Engineer: What stands out at this site on the nuclear transport factor 2 family protein from Novosphingobium bradum? We have a 69-residue minibinder against it.
Target sequence: MTLEELIARESIRDTLAVVSRAGDHLDVEAYVGSFTPDGLLEYGTRLHNAGREAIRAWMEGARRHADKRGLIRHNVTSTCIELTGPVGAPTGAQVRSYYHVYTGIGPDHFGWYEDRFEPCEGRWLLAHRAVGVDWVSPESRFAPRQ
Starting binder: SKKLKKIMDGIMDKIAPILNALKAALAAVEAKYPGSKSPDVLKTIETLNEAIDEAKLILLRYPMNHEKR

Here is the predicted structure of the unmutated complex.
């Protein structure tokens, strides 16, 4: 592993932490700045936020409902980083991780991120994040209403 | 049931373009009246944002409960 590869991997892990904490604290600019200018944030097959302006609007939507939100913590675990491009001089990365969301009910929901990172603005930033869900607590505000 | 899932998938496919149309309408209002303090313009923006937020919630909640890997 070259120094350039080690720096890329470390920067990726820092960005994963920054974006999750920014989301939890409704730090809109830190969240948006964790994506490349044309970055894509995608929930399932139908909800796409393309580019920083769309992602900002997504986060401003969350901020409009901050009074309903309460305690929330996204924990990112089991991170697998695959550097792509020239050997020893990566130009991208495919990154897979699990996330677990805790709220006032405790475990709320969990799932996975499938991420693409690339060098941008002296960091490694999210060019694409696909968000999936594996489980939702029956007590979650995202559970089906019965 | 697979039949109910297909019906719900069809409904979600119709909601997704509605969300895009609402976003476009908001962008058009903001472009036509940049920085406006008109109560009518501000109320229109608020109404569009509320509609956008509801559509986003529907499109978020459905895959969280129905589109698992």
């Amino acid at each position: 592993m070259t120094l350039e590869e080690l720096i890329a991997r470390e920067s990726i892990r820092d960005t994963l932490a920054v974006v999750s904490r920014a989301g939890d604290h409704l730090d809109v600019e830190a969240y948006v700045g964790s994506f490349t200018p044309d970055g894509l944030l995608e929930y399932g097959t139908r909800l796409h936020n393309a580019g920083r302006e769309a992602i900002r609007a997504w986060m401003e939507g969350a901020r409009r409902h901050a009074d309903k939100r309460g305690l929330i913590r996204h924990n990112v675990t089991s991170t697998c980083i695959e550097l792509t491009g020239p050997v020893g001089a990566p130009t991208g990365a495919q990154v897979r991780s699990y996330y677990h969301v805790y709220t006032g009910i405790g475990p709320d929901h969990f799932g996975w991120y499938e991420d693409r990172f690339e060098p941008c603005e002296g960091r490694w930033l999210l060019a694409h994040r696909a968000v999936g869900v594996d489980w939702v607590s029956p007590e979650s505000r995202f559970a089906p209403r019965q | 049931s697979k039949k109910l899932k297909k019906i719900m998938d069809g409904i979600m496919d119709k909601i997704a373009p509605i969300l895009n149309a609402l976003k476009a309408a908001l962008a058009a209002v903001e472009a036509k009246y940049p920085g406006s303090k008109s109560p009518d313009v501000l109320k229109t923006i608020e109404t569009l944002n509320e509609a956008i937020d509801e559509a986003k919630l529907i499109l978020l909640r459905y895959p969280m409960n129905h589109e698992k890997r």

Analyst: R46, an arginine on a target loop, meets both binder helices and the tail, forming salt bridges with the binder's D9, D13 and E67. The second helix also runs past the target's W58, R64, H65 and F142. These structures and binding outcomes are all computer predictions, with nothing measured.

Engineer: What does D53I do, in the binder's second helix?

Analyst: It is predicted to impair binding severely. D53 forms a salt bridge with the target's R64 and a hydrogen bond with its H65. Isoleucine can make neither, which may be why the variant has no reliable placement on the target.

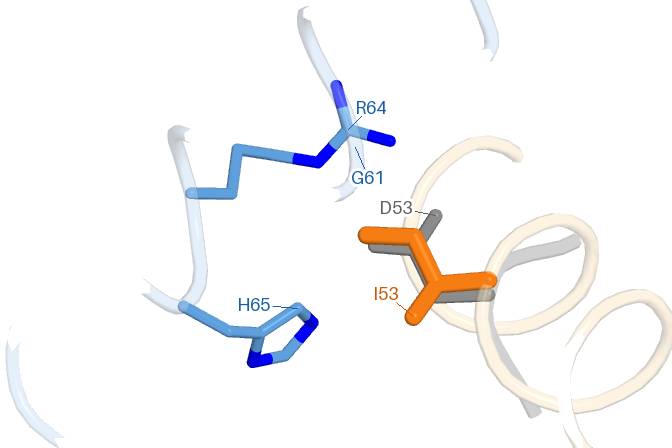
D53I, overlaid on the earlier pose, near G61, R64 and H65, with the old side chain gray, the new one orange and target residues blue. Each close-up shows one of several predicted models, with close polar atoms joined by dashes; only those that persist from model to model count as bonds in the text.

Engineer: And D13S, in the first helix?

Analyst: Predicted binding diminishes sharply. The salt bridge from D13 to the target's R46 cannot survive with a short, neutral serine, and the binder's position becomes uncertain.

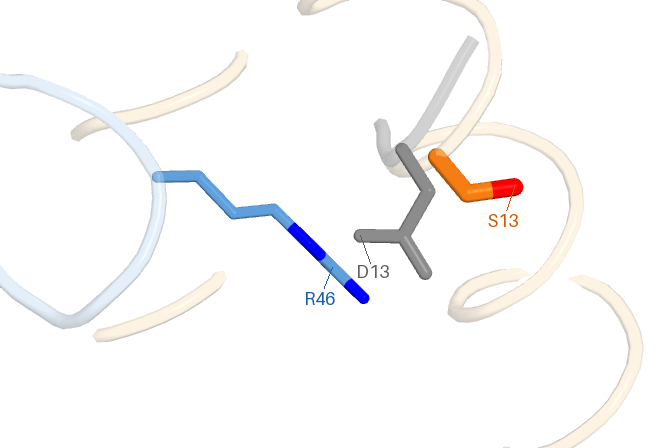
D13S beside the target's R46.

Engineer: What about D13Q?

Analyst: This too is predicted to impair binding severely, leaving no dependable arrangement. Glutamine is longer than serine and can form hydrogen bonds, so the shared outcome suggests that the target's R46 needs a negative charge here.

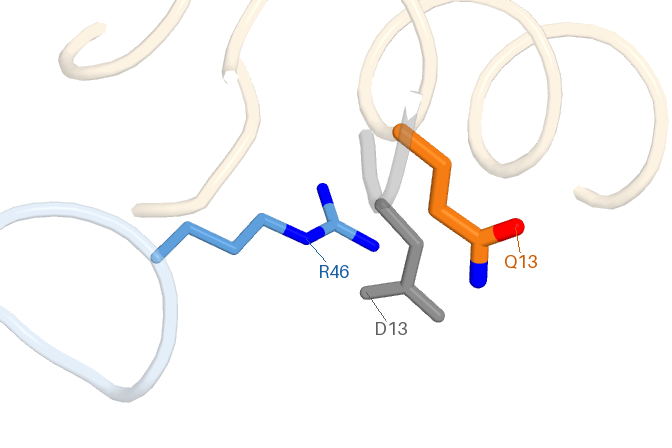
D13Q with the target's R46.

Engineer: How does N65W fare, at the end of the second helix?

Analyst: Predicted binding is about the same. Like asparagine, tryptophan hydrogen-bonds to the backbone of the target's F142 and rests against P144. It also reaches A143, with no evident benefit, so the starting design remains the running best.

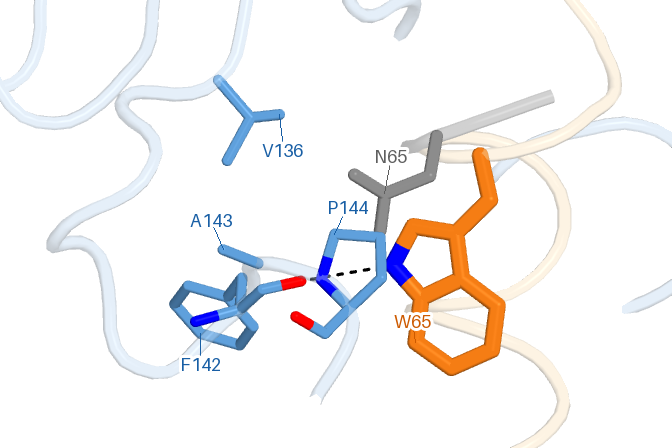
N65W among the target's V136, F142, A143 and P144.

Engineer: And L57M, earlier in that helix?

Analyst: It is predicted to improve binding and becomes the running best. Both side chains lie against the target's F142, while the binder's R69 gains close contact with the target's E114. Flexible methionine may fit the aromatic ring better, though the contacts alone don't establish that.

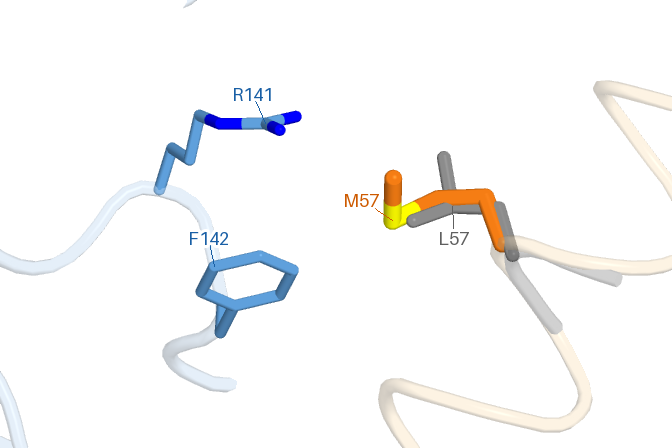
L57M next to the target's R141 and F142.

Engineer: With M57 in place, what does K56E do?

Analyst: It leaves predicted binding essentially unchanged and is not kept. Glutamate leans on the target's W58 as lysine does, and the binder's K23 gains a hydrogen bond to the target's N49. Either charge seems acceptable at 56.

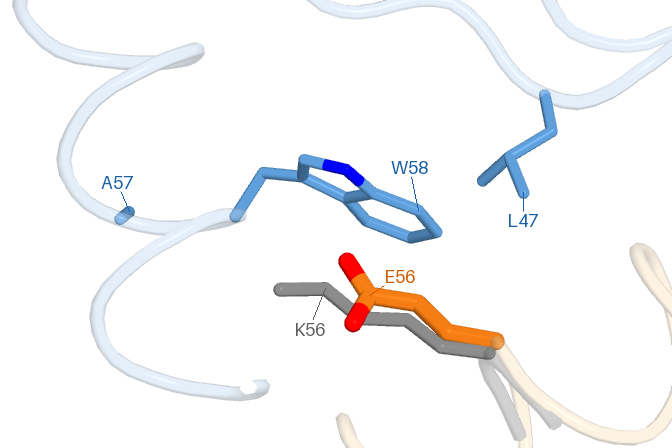
K56E near the target's L47, A57 and W58.

Engineer: What about N49G, in the binder's second helix?

Analyst: The variant is predicted to diminish binding greatly. In the running best, this asparagine lies against the target's R64 and hydrogen-bonds to it. Glycine removes that side chain and may loosen the helix, and no trustworthy pose emerges.

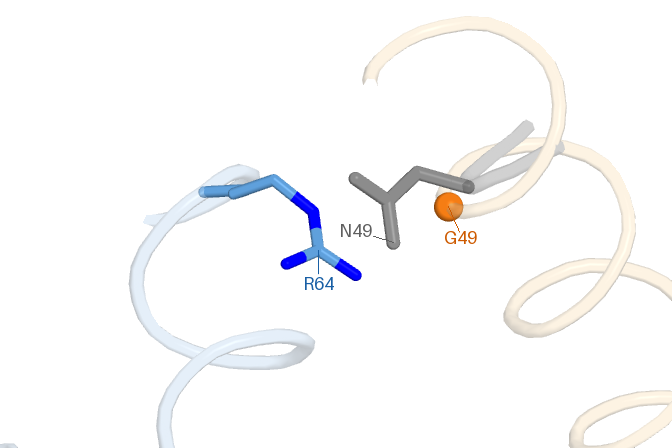
N49G beside the target's R64.

Engineer: And P17A, in the first helix?

Analyst: This is predicted to boost binding, and it joins L57M in the running best. Neither residue touches the target consistently, and the binder's M64 even loses contact with the target's H109. The benefit is plausibly internal, since proline interrupts a helix's backbone hydrogen bonds and alanine supports them.

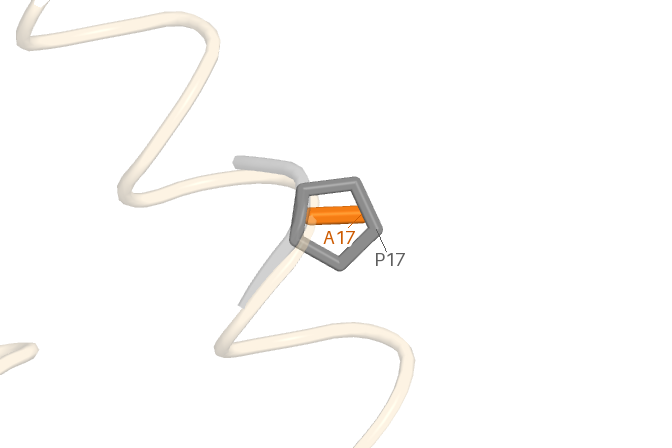
P17A, with no target residue close enough to be drawn.

Engineer: How does D53Y compare?

Analyst: It is predicted to impair binding. Tyrosine settles against the target's G61, A62 and H65, giving up aspartate's salt bridge and hydrogen bond. The binder shifts, and its E50 takes over those bonds to R64 and H65, perhaps limiting the damage. Its N49 loses the hydrogen bond to R64, and its K56 replaces L59 against the target's L47.

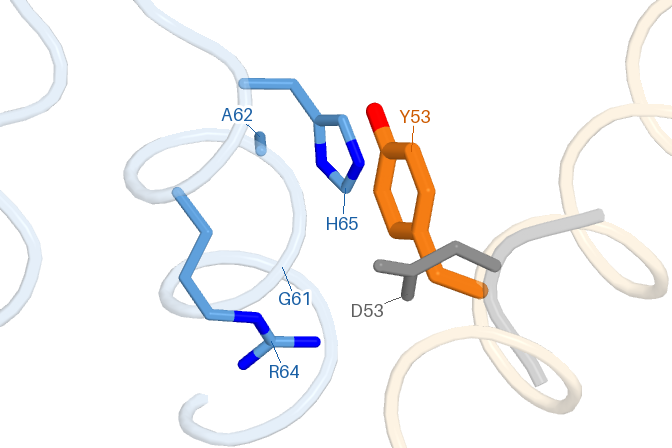
D53Y among the target's G61, A62, R64 and H65.

Engineer: And D53G?

Analyst: Predicted binding falls steeply, and the binder finds no convincing placement. Glycine offers the target's R64 and H65 no side chain. With branched, aromatic and minimal replacements all faring worse, aspartate's charge and hydrogen bonding look like what matters.

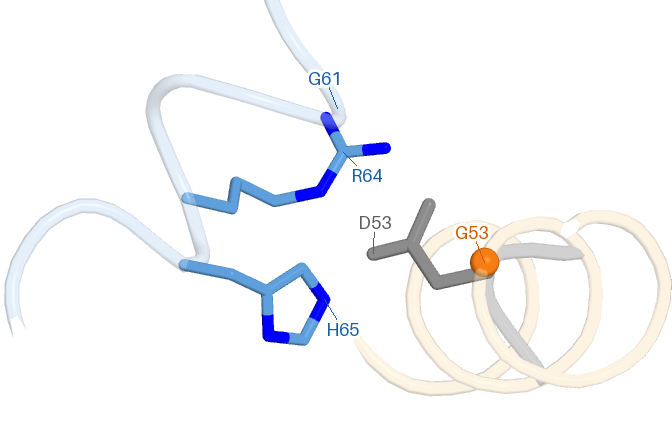
D53G, overlaid on the earlier pose, near the target's G61, R64 and H65.

Engineer: What happens with K56L?

Analyst: It is predicted to diminish binding drastically. Lysine's contact with the target's W58 gives way to an unresolved pose, although leucine might seem suited to tryptophan. Since glutamate is tolerated, the position may need a flexible chain with a polar tip, but the contacts don't settle it.

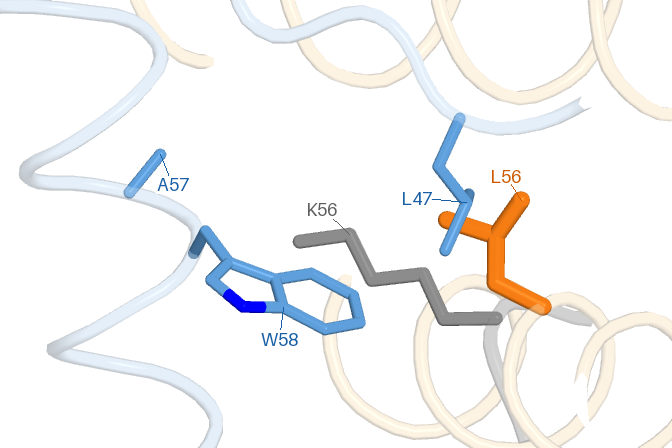
K56L near the target's L47, A57 and W58.

Engineer: And P63H, late in the second helix?

Analyst: It is predicted to boost binding greatly and is carried into the running best. Proline has no lasting contact with the target, whereas histidine nestles against its Y43 and G44 and hydrogen-bonds to the backbone of V131. Elsewhere, the binder's R61 gains a hydrogen bond to the target's A143 backbone, M64 regains H109, and L60 leaves W58. A ring that can both pack and hydrogen-bond seems to suit this spot, and removing proline may also steady the helix.

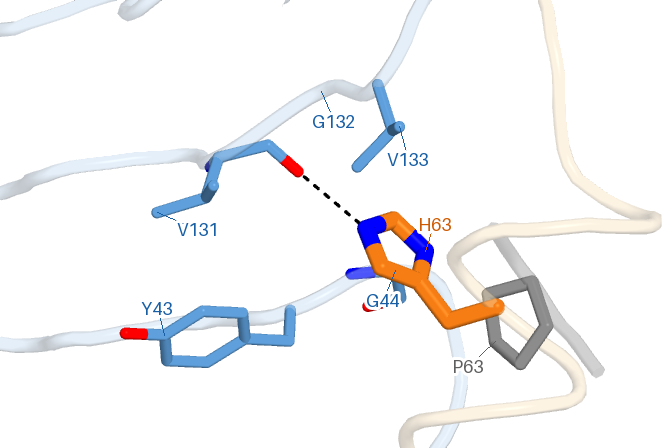
P63H among the target's Y43, G44, V131, G132 and V133.

Engineer: What does G10A do, in the first helix?

Analyst: It makes little difference to predicted binding, so G10 stays. Neither residue engages the target consistently, and alanine's greater preference for helices brings no apparent gain.

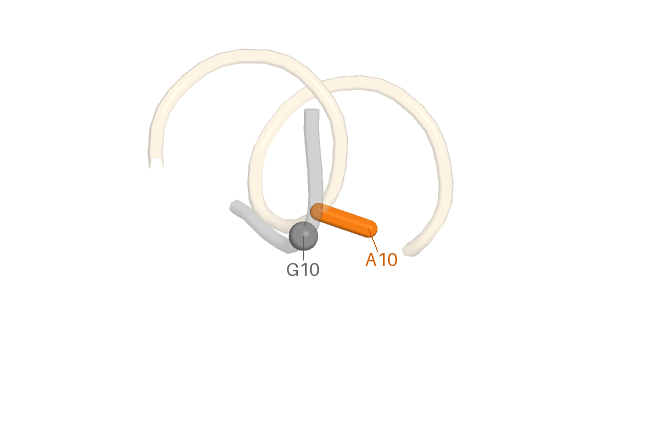
G10A, with no target residue near enough to show.

Engineer: And its neighbor, D9Q?

Analyst: Predicted binding holds level, and D9 is retained. Glutamine loses the salt bridge to the target's R46, but the binder's backbone still hydrogen-bonds to that arginine. The same substitution is costly at 13, so these aspartates appear unequal in importance.

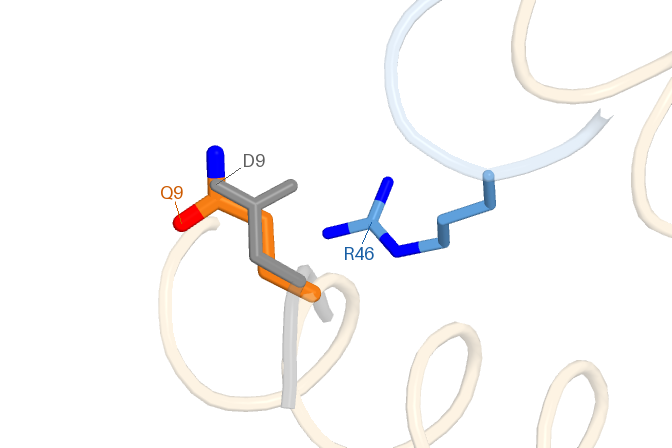
D9Q beside the target's R46.

Engineer: How about L19T, further along that helix?

Analyst: No real change in binding is predicted, and the running best stands. Leucine only grazes the target's L47, and threonine has no regular contact. The binder's K56 replaces L59 against L47, and L60 returns to the target's W58, apparently an even trade.

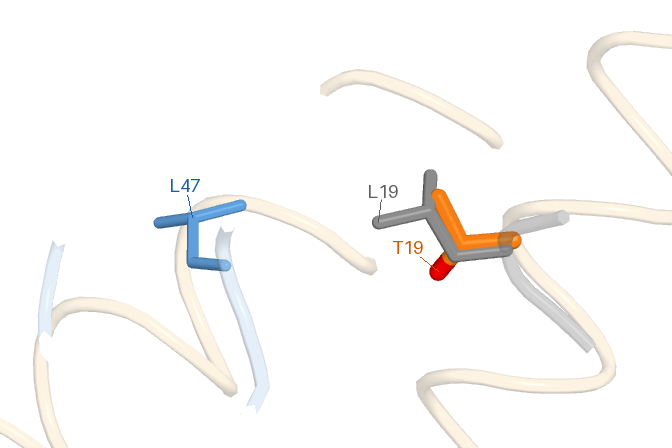
L19T near the target's L47.

Engineer: And Y62W, in the second helix?

Analyst: It is predicted to bind about as well, and is not adopted. Both rings merely brush the target's R46, so the larger one seems to add nothing.

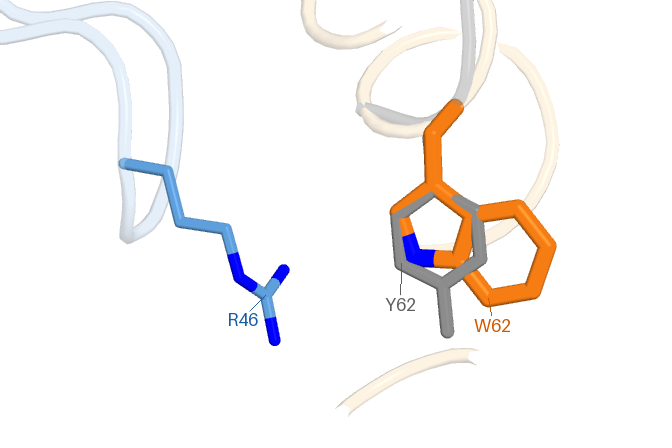
Y62W with the target's R46.

Engineer: What about K68R, in the tail?

Analyst: Predicted binding stays much the same, so K68 remains. Arginine keeps lysine's contact with the target's D134 and adds a hydrogen bond to its backbone. Meanwhile, the backbone of the binder's D9 loses its bond to the target's R46, possibly offsetting that.

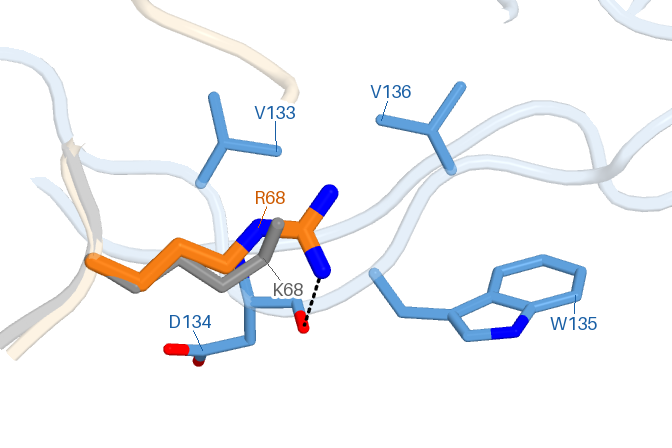
K68R near the target's V133, D134, W135 and V136.

Engineer: Which design comes out best overall?

Analyst: P17A/L57M/P63H, which has a confidently modelled interface and is predicted to bind far better than the start.
Final binder: SKKLKKIMDGIMDKIAAILNALKAALAAVEAKYPGSKSPDVLKTIETLNEAIDEAKMILLRYHMNHEKR

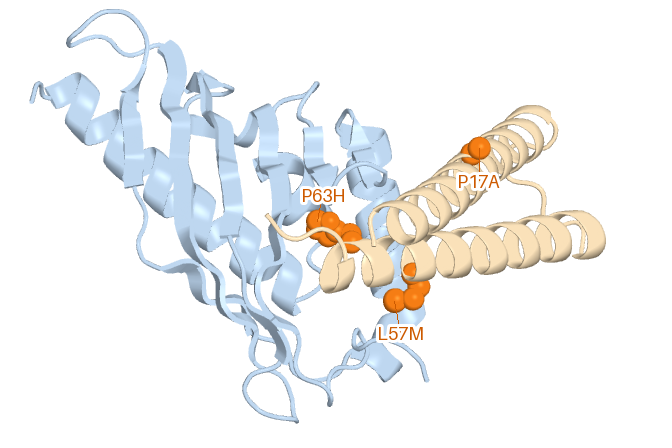
The final complex, with the target pale blue, the binder pale orange and side chains that differ from the start as orange spheres.

Engineer: So what does this target want from a binder?

Analyst: The predictions favor polar partners for its arginines: aspartate at binder position 13 for R46, and aspartate at 53 with asparagine at 49 for the patch around R64 and H65. They favor methionine at 57 against the target's F142, histidine at 63 by Y43 and the V131 backbone, and lysine or glutamate at 56 beside W58. The binder's L59, L60 and M64 supply further hydrophobic contact, though no variant tests them.

The predictions argue against neutral residues at 13 or 53, glycine at 49, leucine at 56, and helix prolines at 17 and 63. Larger side chains at 62, 65 and 68 bring no predicted gain.